# Side-chain changes in a minibinder against ThiS

The target is the bacterial sulfur carrier protein ThiS.

Target sequence: MTATASSQSLTVQVNGQTHRIAPGCTIAAMLSALGIAPERVAVERNREIVPRSTLGDVAVNEGDAFEIVHFVGGG

Starting minibinder, the first template: SILEGLSKDEITDIKLILNLLYKMKKRAEPGLSKQEVKDIFYNNLAKMKKYVAAHFPHVTDEQLKEVMEQYFAKVLRQ

In silico complex, binder last:
Amino acid sequence: MTATASSQSLTVQVNGQTHRIAPGCTIAAMLSALGIAPERVAVERNREIVPRSTLGDVAVNEGDAFEIVHFVGGG
Amino acid sequence: SILEGLSKDEITDIKLILNLLYKMKKRAEPGLSKQEVKDIFYNNLAKMKKYVAAHFPHVTDEQLKEVMEQYFAKVLRQ
């Protein structure tokens, strides 16, 4: 099954693993699609910390590299 | 103790933030030793506090220093 997926999907790295993400997706939406509660993590994007309050406003771009840290207790 | 008022889970989560910041620094400047990164963190305590306080607003400078000491004691043993 080649070429049946959207040709517009984005390729990103999340904790060293390749993921394909829908275009126009915010970081918060990406996290939710991956089963990650945005309020329970710290996010680094392209070597910068993304403030928790902006996760719903920042778009995912082709080639983005994310490091996600999962809190035990949360903030 | 210095860490009175922080739960075990909170201490763990602060260490997770410190580890993320440590890895970011090592990627930016791969030639830094573990001790040099520790010294940089202590010299920039206000910035470290800003990242931690975003999630744990009641952490004091003294508490952060103690958690940083515990974190780096482990890192330096490796």

All structures, and every rise or fall in binding, are computed predictions that no measurement has confirmed.

## Trial 1: D9W/L20W/Y51W/F56S

As I read the prediction, D9W/L20W/Y51W/F56S is a large loss for binding. In the template, Asp9 and Leu20 of helix 1 touch target Val72 and the Glu44/Ile49/Val69 patch, respectively. Binder Tyr51 in helix 3 meets target Ile49, and loop residue Phe56 lies against target Gly74 and Gly75. The variant has no reliable placement. Three tryptophans may crowd the interface, but no single change can be blamed. The template stays.

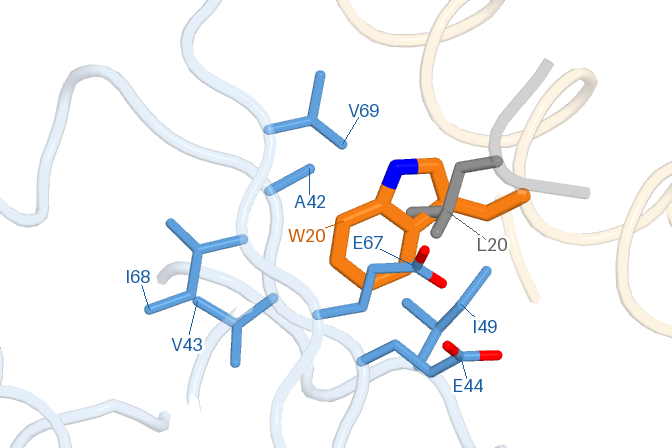
L20W near target Glu44, Ile49 and Val69, with the old side chain gray, the new one orange and target residues blue. Each close-up shows one of several predicted models, with close polar atoms joined by dashes; the text follows the consensus of the predictions, so the two can differ.

## Trial 2: R27K/F56Y

The R27K/F56Y mutant is predicted to bind less avidly than the template. Binder Arg27, in helix 1, forms a salt bridge with target Glu44, while Phe56 meets the target's terminal glycines. Both changes are conservative, yet the variant cannot be placed with confidence, leaving the loss unexplained. Neither is kept.

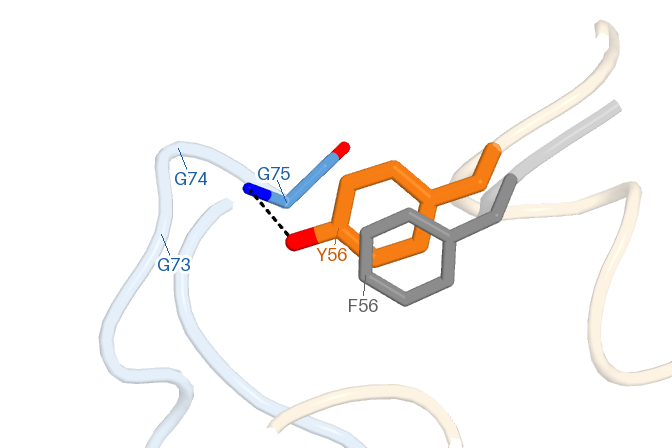
F56Y beside target Gly73, Gly74 and Gly75.

## Trial 3: D13N/L20M

Variant D13N/L20M, modelled against the target: a gain in affinity. Binder Asn13 keeps the contact with target Phe71 and the hydrogen bond to the Val72 backbone, but gives up those to Gly73 and Gly74. Flexible Met20 adds target Ala42 and Val43 to the patch leucine covers. Elsewhere, binder Thr12 reaches target Val72, and the Ala54 backbone hydrogen-bonds to target Arg52. Broader packing may explain the gain, though neither change is isolated. This becomes the template.

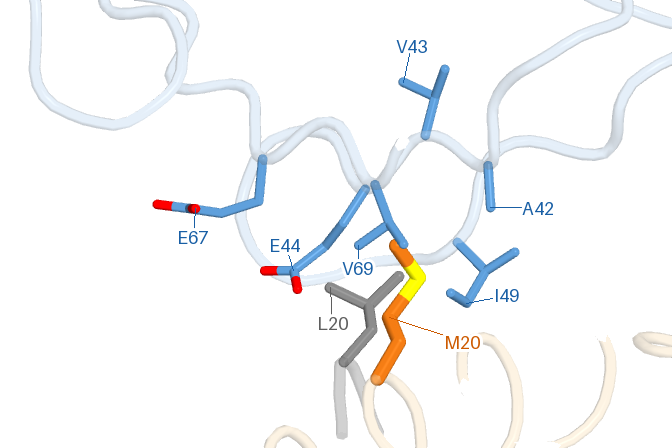
L20M among target Ala42, Val43, Glu44, Ile49 and Val69.

## Trial 4: N13L/H55Y

I read N13L/H55Y as a large predicted loss for binding. Leucine cannot supply the side-chain hydrogen bond from binder Asn13 to target Val72. Tyrosine may also fit poorly where His55, in helix 3, meets target Ala42, Arg52 and Phe71. Without a dependable bound structure, both ideas remain inferences. The template is unchanged.

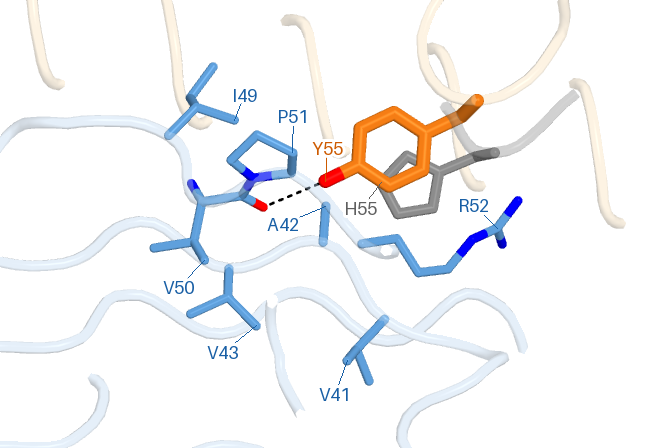
H55Y near target Ala42, Ile49 and Arg52.

## Trial 5: S7T/F56A

The S7T/F56A mutant is expected to bind far less avidly than the template. Both positions lie in binder loops: Ser7 has no persistent target contact, and Phe56 only grazes target Phe71. No trustworthy complex emerges, and such sparse contacts do not explain so large a loss. Both changes are dropped.

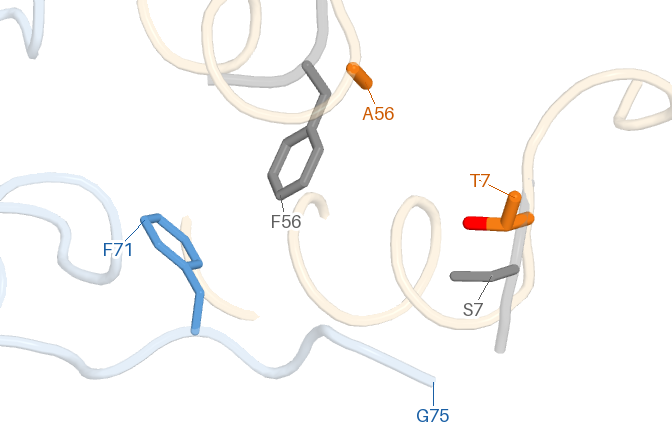
F56A and S7T, shown with target Phe71 and Gly75.

## Trial 6: S7A

Variant S7A, modelled against the target: essentially no change in affinity. Neither serine nor alanine holds a lasting target contact from this loop, which suggests that the hydroxyl is dispensable. The template keeps Ser7.

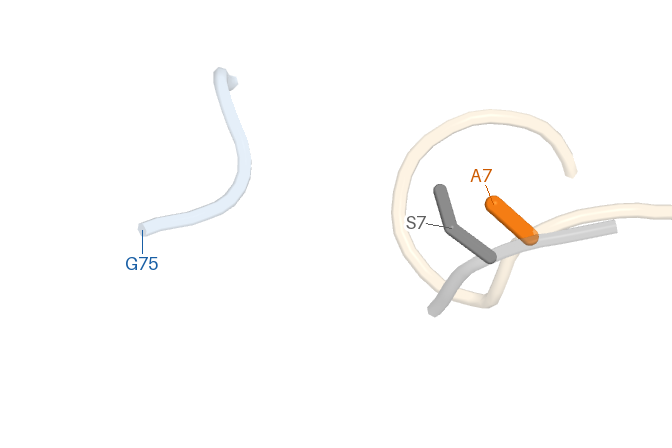
S7A, shown with target Gly75.

## Trial 7: M20V

Going by the prediction, M20V is a loss for binding. Binder Met20 spans target Ala42, Val43, Glu44, Ile49 and Val69. Valine is shorter and less comfortable in a helix, so it may fail to fill this patch, although the variant's placement is too uncertain to tell. Met20 stays.

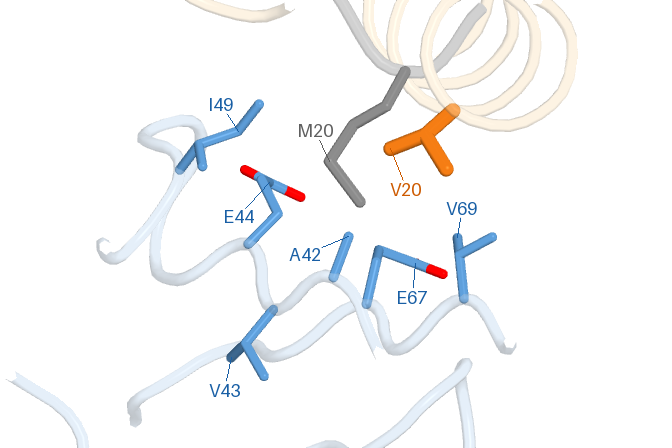
M20V facing target Ala42, Glu44, Ile49 and Val69.

## Trial 8: L16F/F56V

The L16F/F56V mutant is predicted to bind much more weakly than the template. Binder Leu16, in helix 1, rests on target Val69, and Phe56 brushes target Phe71. The variant finds no convincing binding arrangement. A ring may be too bulky at 16, or the loop may need its phenylalanine, and this pair cannot separate the two. Neither change carries forward.

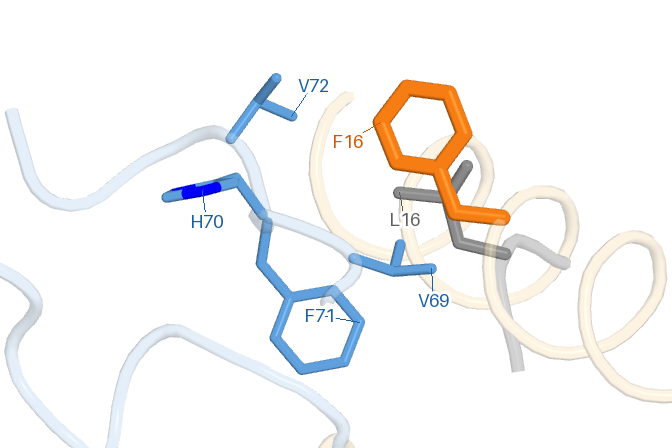
L16F beside target Val69, His70, Phe71 and Val72.

## Trial 9: I17F/M20H/M24R/R27E

Variant I17F/M20H/M24R/R27E, modelled against the target: a loss in affinity. Along the template's helix 1, Ile17 touches target Phe71, Met20 and Met24 share target Glu44 and Ile49, and Arg27 pairs with that same glutamate. The new contacts are uncertain, but putting polar groups on a largely nonpolar patch and reversing a salt-bridge charge are plausible costs. The template stands.

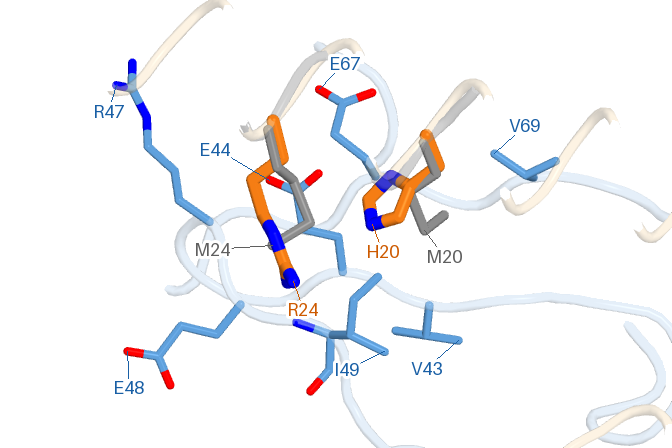
M20H and M24R near target Glu44, Ile49 and Val69, with the variant laid onto the template's pose.

## Trial 10: H55F

The way I see it, H55F is a predicted gain for binding. Binder Phe55 retains the contacts with target Ala42, Arg52 and Phe71 and adds Ile49, so a nonpolar ring seems to suit these surroundings. Binder Met24 trades target Glu48 for Arg47, and the Ala54 backbone loses its hydrogen bond to target Arg52. Phe55 enters the template.

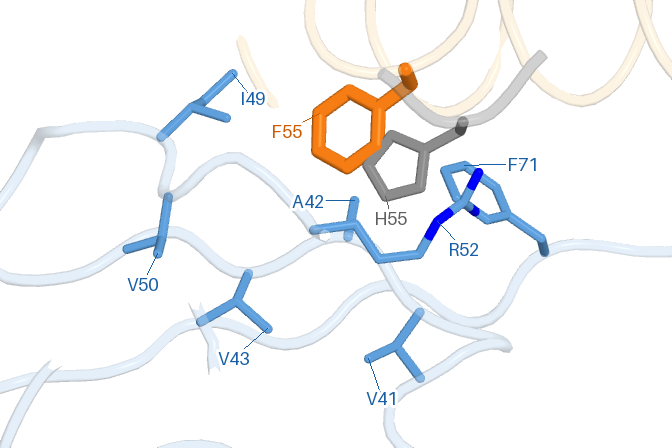
H55F among target Ala42, Ile49, Arg52 and Phe71.

## Trial 11: M24Y

The M24Y mutant is expected to bind less avidly than the template. Binder Tyr24 touches target Glu44 and Arg47, as methionine does, and also reaches Glu67. The contacts alone do not explain the loss; perhaps a rigid ring adapts less well among these charged side chains. Met24 is retained.

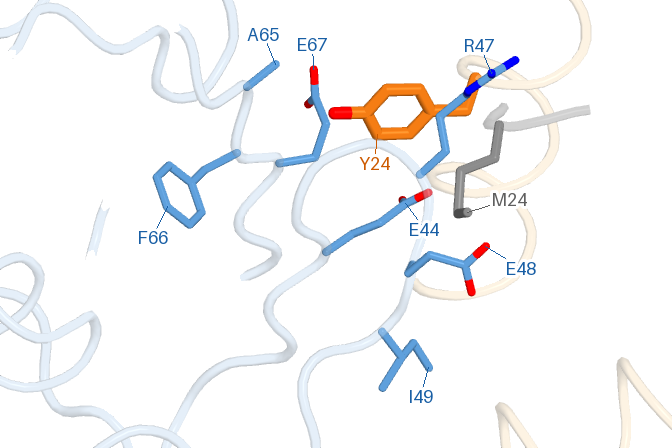
M24Y near target Glu44, Arg47 and Glu67.

## Trial 12: F55K

Variant F55K, modelled against the target: a large loss in affinity. Binder Lys55 still touches target Phe71, but no longer packs against Ala42 or Arg52, and its positive charge sits close to that arginine. Repulsion and lost ring packing probably both contribute. The template keeps Phe55.

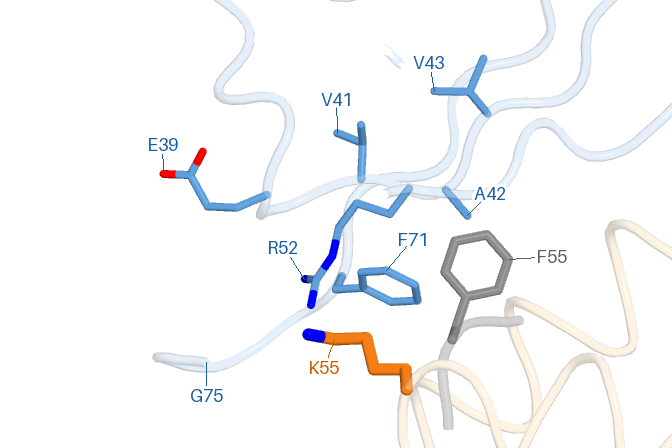
F55K beside target Ala42, Arg52 and Phe71.

## Trial 13: A54Q

As I read the prediction, A54Q is a gain for binding. Ala54, in binder helix 3, has no stable target contact in the template. Glutamine lies against target Arg52 and hydrogen-bonds to its backbone, while the binder backbone at 54 also bonds to that residue. The longer polar side chain appears to give an idle position a grip. Gln54 joins the template.

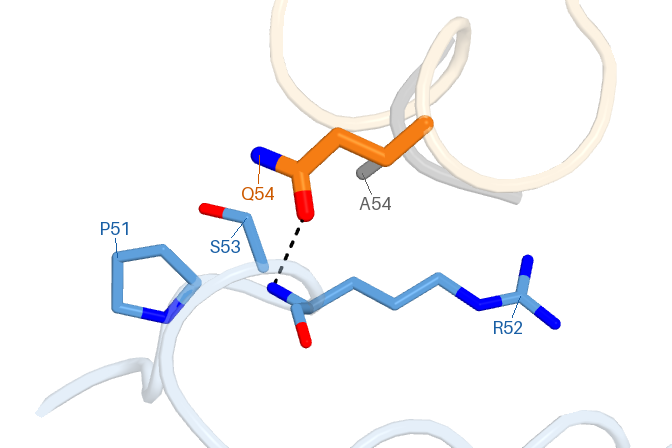
A54Q near target Pro51, Arg52 and Ser53, with the old binder laid onto the new pose.

## Trial 14: M20K

The M20K mutant is predicted to bind far less avidly than the template. Binder Met20 sits on target Ala42, Ile49 and Val69. Lysine keeps Val69, forms a salt bridge with target Glu67, and hydrogen-bonds to target Asn15 and the Ile68 backbone. The binder shifts: its Leu21 leaves target Ile49, and its Met24 and Arg27 move from target Glu44 to Glu67. The new polar bonds apparently cannot repay the lost nonpolar packing. Met20 stays.

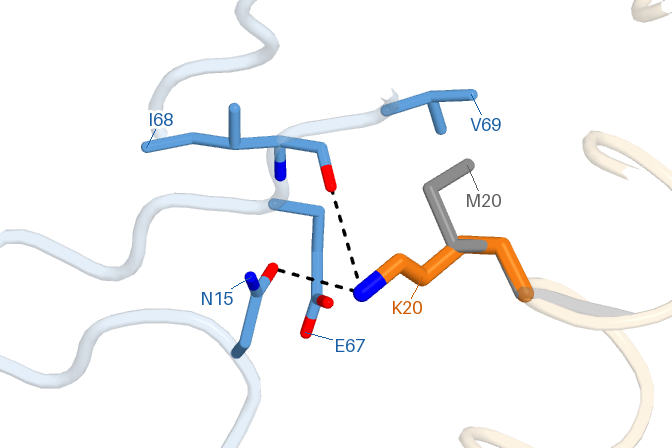
M20K near target Asn15, Glu67, Ile68 and Val69, with the old binder laid onto the new pose.

## Trial 15: N13W

Variant N13W, modelled against the target: a large loss in affinity. Binder Asn13 lies against target Phe71 and hydrogen-bonds to the Val72 backbone. Tryptophan is probably too large to reproduce that close polar fit, though there is no reliable structure to show it. The change is dropped.

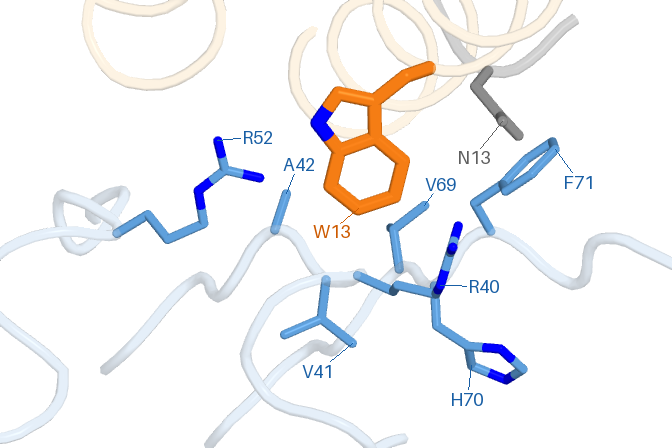
N13W near target Val41, Val69, His70 and Phe71.

## Trial 16: Y51K

Going by the prediction, Y51K is a non-event for binding. Lysine gives up the contact between binder Tyr51 and target Ile49. Meanwhile binder Phe55 picks up Ile49, and Met20 gains target Val43 and Glu44, which may compensate. The template keeps Tyr51.

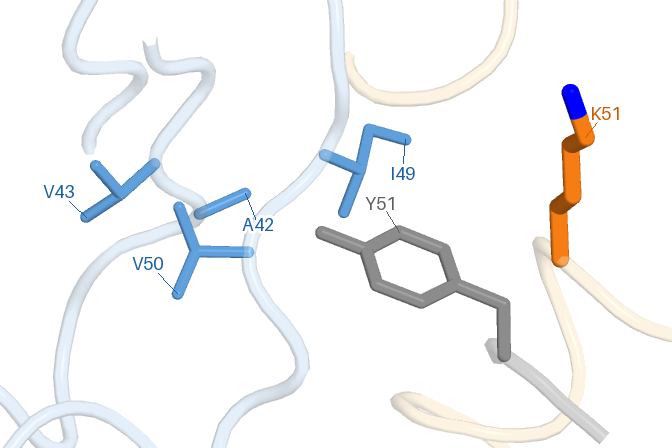
Y51K, shown with target Ala42, Val43, Ile49 and Val50.

## Trial 17: N13F/L21F

The N13F/L21F mutant is expected to bind much more weakly than the template. Binder Phe21 touches target Ile49, as leucine does. Phe13 spreads over target Val41, Val69, His70 and Phe71 but lacks the hydrogen bond to Val72. Binder Asp9 and Thr12 also lose target Val72, and Ile17 loses target Phe71. A disturbed hold on the target's tail is a likely cause, though L21F may contribute. Neither change is kept.

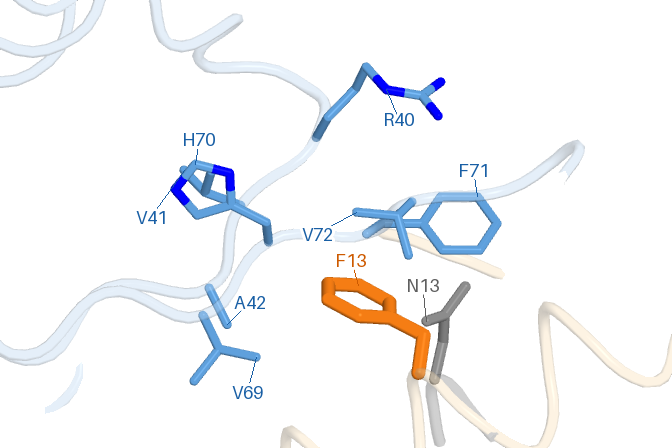
N13F among target Val41, Val69, His70, Phe71 and Val72.

## Trial 18: N13D/I17V

Variant N13D/I17V, modelled against the target: about the same affinity. Binder Asp13 hydrogen-bonds to the backbone of target Gly73 and Gly74 as well as Val72, and the smaller Val17 still reaches target Phe71. Binder Met20 and Phe56 gain packing, while Thr12 loses target Val72. The changes may each be neutral or may offset one another. The template stands.

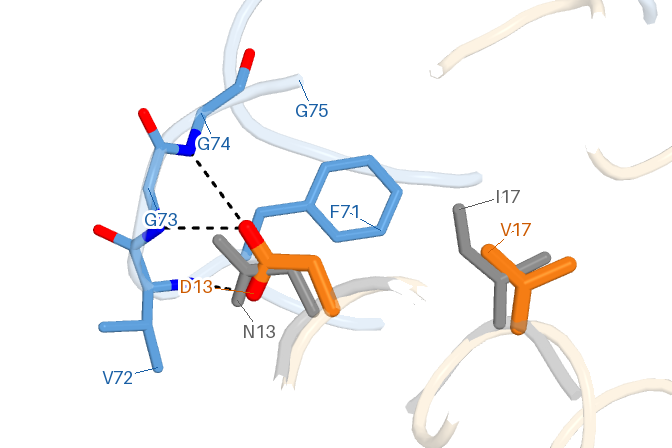
N13D and I17V beside the target's tail, Phe71 to Gly75.

## Trial 19: T12I/M20L/Y51H/F55H

I read T12I/M20L/Y51H/F55H as a predicted gain for binding. Binder Ile12 keeps the contact with target Val72, and His51 the one with target Ile49. Leu20 trades target Ala42 for Glu44 while holding Ile49 and Val69. His55 also loses target Ala42 but retains Arg52 and Phe71. Isoleucine may be a better nonpolar partner for valine than threonine is, but the contacts offer no clear explanation, and no change is isolated. All four carry forward.

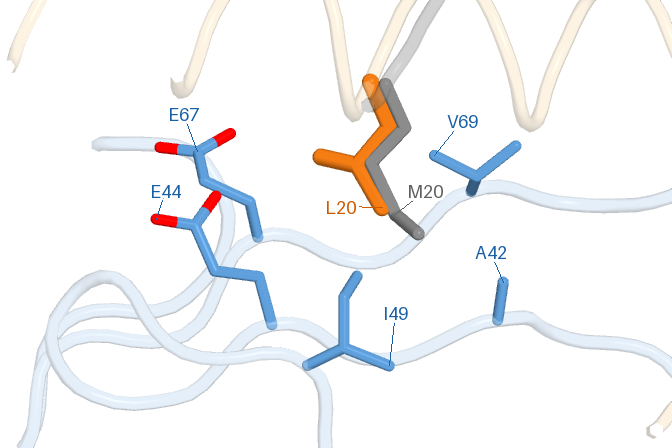
M20L among target Ala42, Glu44, Ile49 and Val69.

## The resulting design: T12I/D13N/Y51H/A54Q

The trial 19 variant is the best of the series, with a confidently modelled interface and far better predicted binding than the start. Binder positions 20 and 55 are back at their starting residues, leaving four net changes.

Final sequence: SILEGLSKDEIINIKLILNLLYKMKKRAEPGLSKQEVKDIFYNNLAKMKKHVAQHFPHVTDEQLKEVMEQYFAKVLRQ

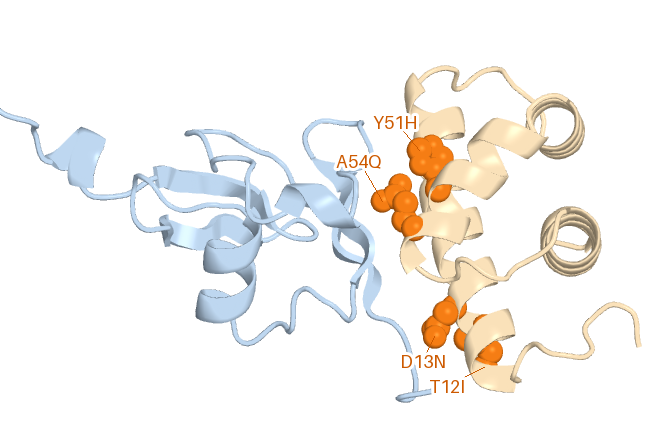
The whole final complex, with the target pale blue, the binder pale orange and side chains that differ from the start as orange spheres.

## What ThiS wants from a binder

The predictions favor a mostly nonpolar helix 1 face, with binder Ile12 on target Val72, Leu16 on Val69, Ile17 on Phe71 and Leu21 on Ile49. Binder position 20 does best with leucine or methionine across target Ile49 and Val69. Methionine is preferred to tyrosine at 24, and binder Arg27 supplies a salt bridge to target Glu44, though it is never changed alone.

They also favor hydrogen bonds to the target's backbone, from a small polar asparagine or aspartate at binder position 13 to Val72, and from glutamine at 54 to Arg52. Binder position 55 suits phenylalanine or histidine against target Arg52 and Phe71, while 51 is more forgiving.

The changes to avoid, by these predictions, are large hydrophobic residues at binder position 13, valine or lysine at 20, and lysine at 55 beside target Arg52. Binder Phe56 is also safer left alone, since every variant replacing it fares worse, although always alongside other changes.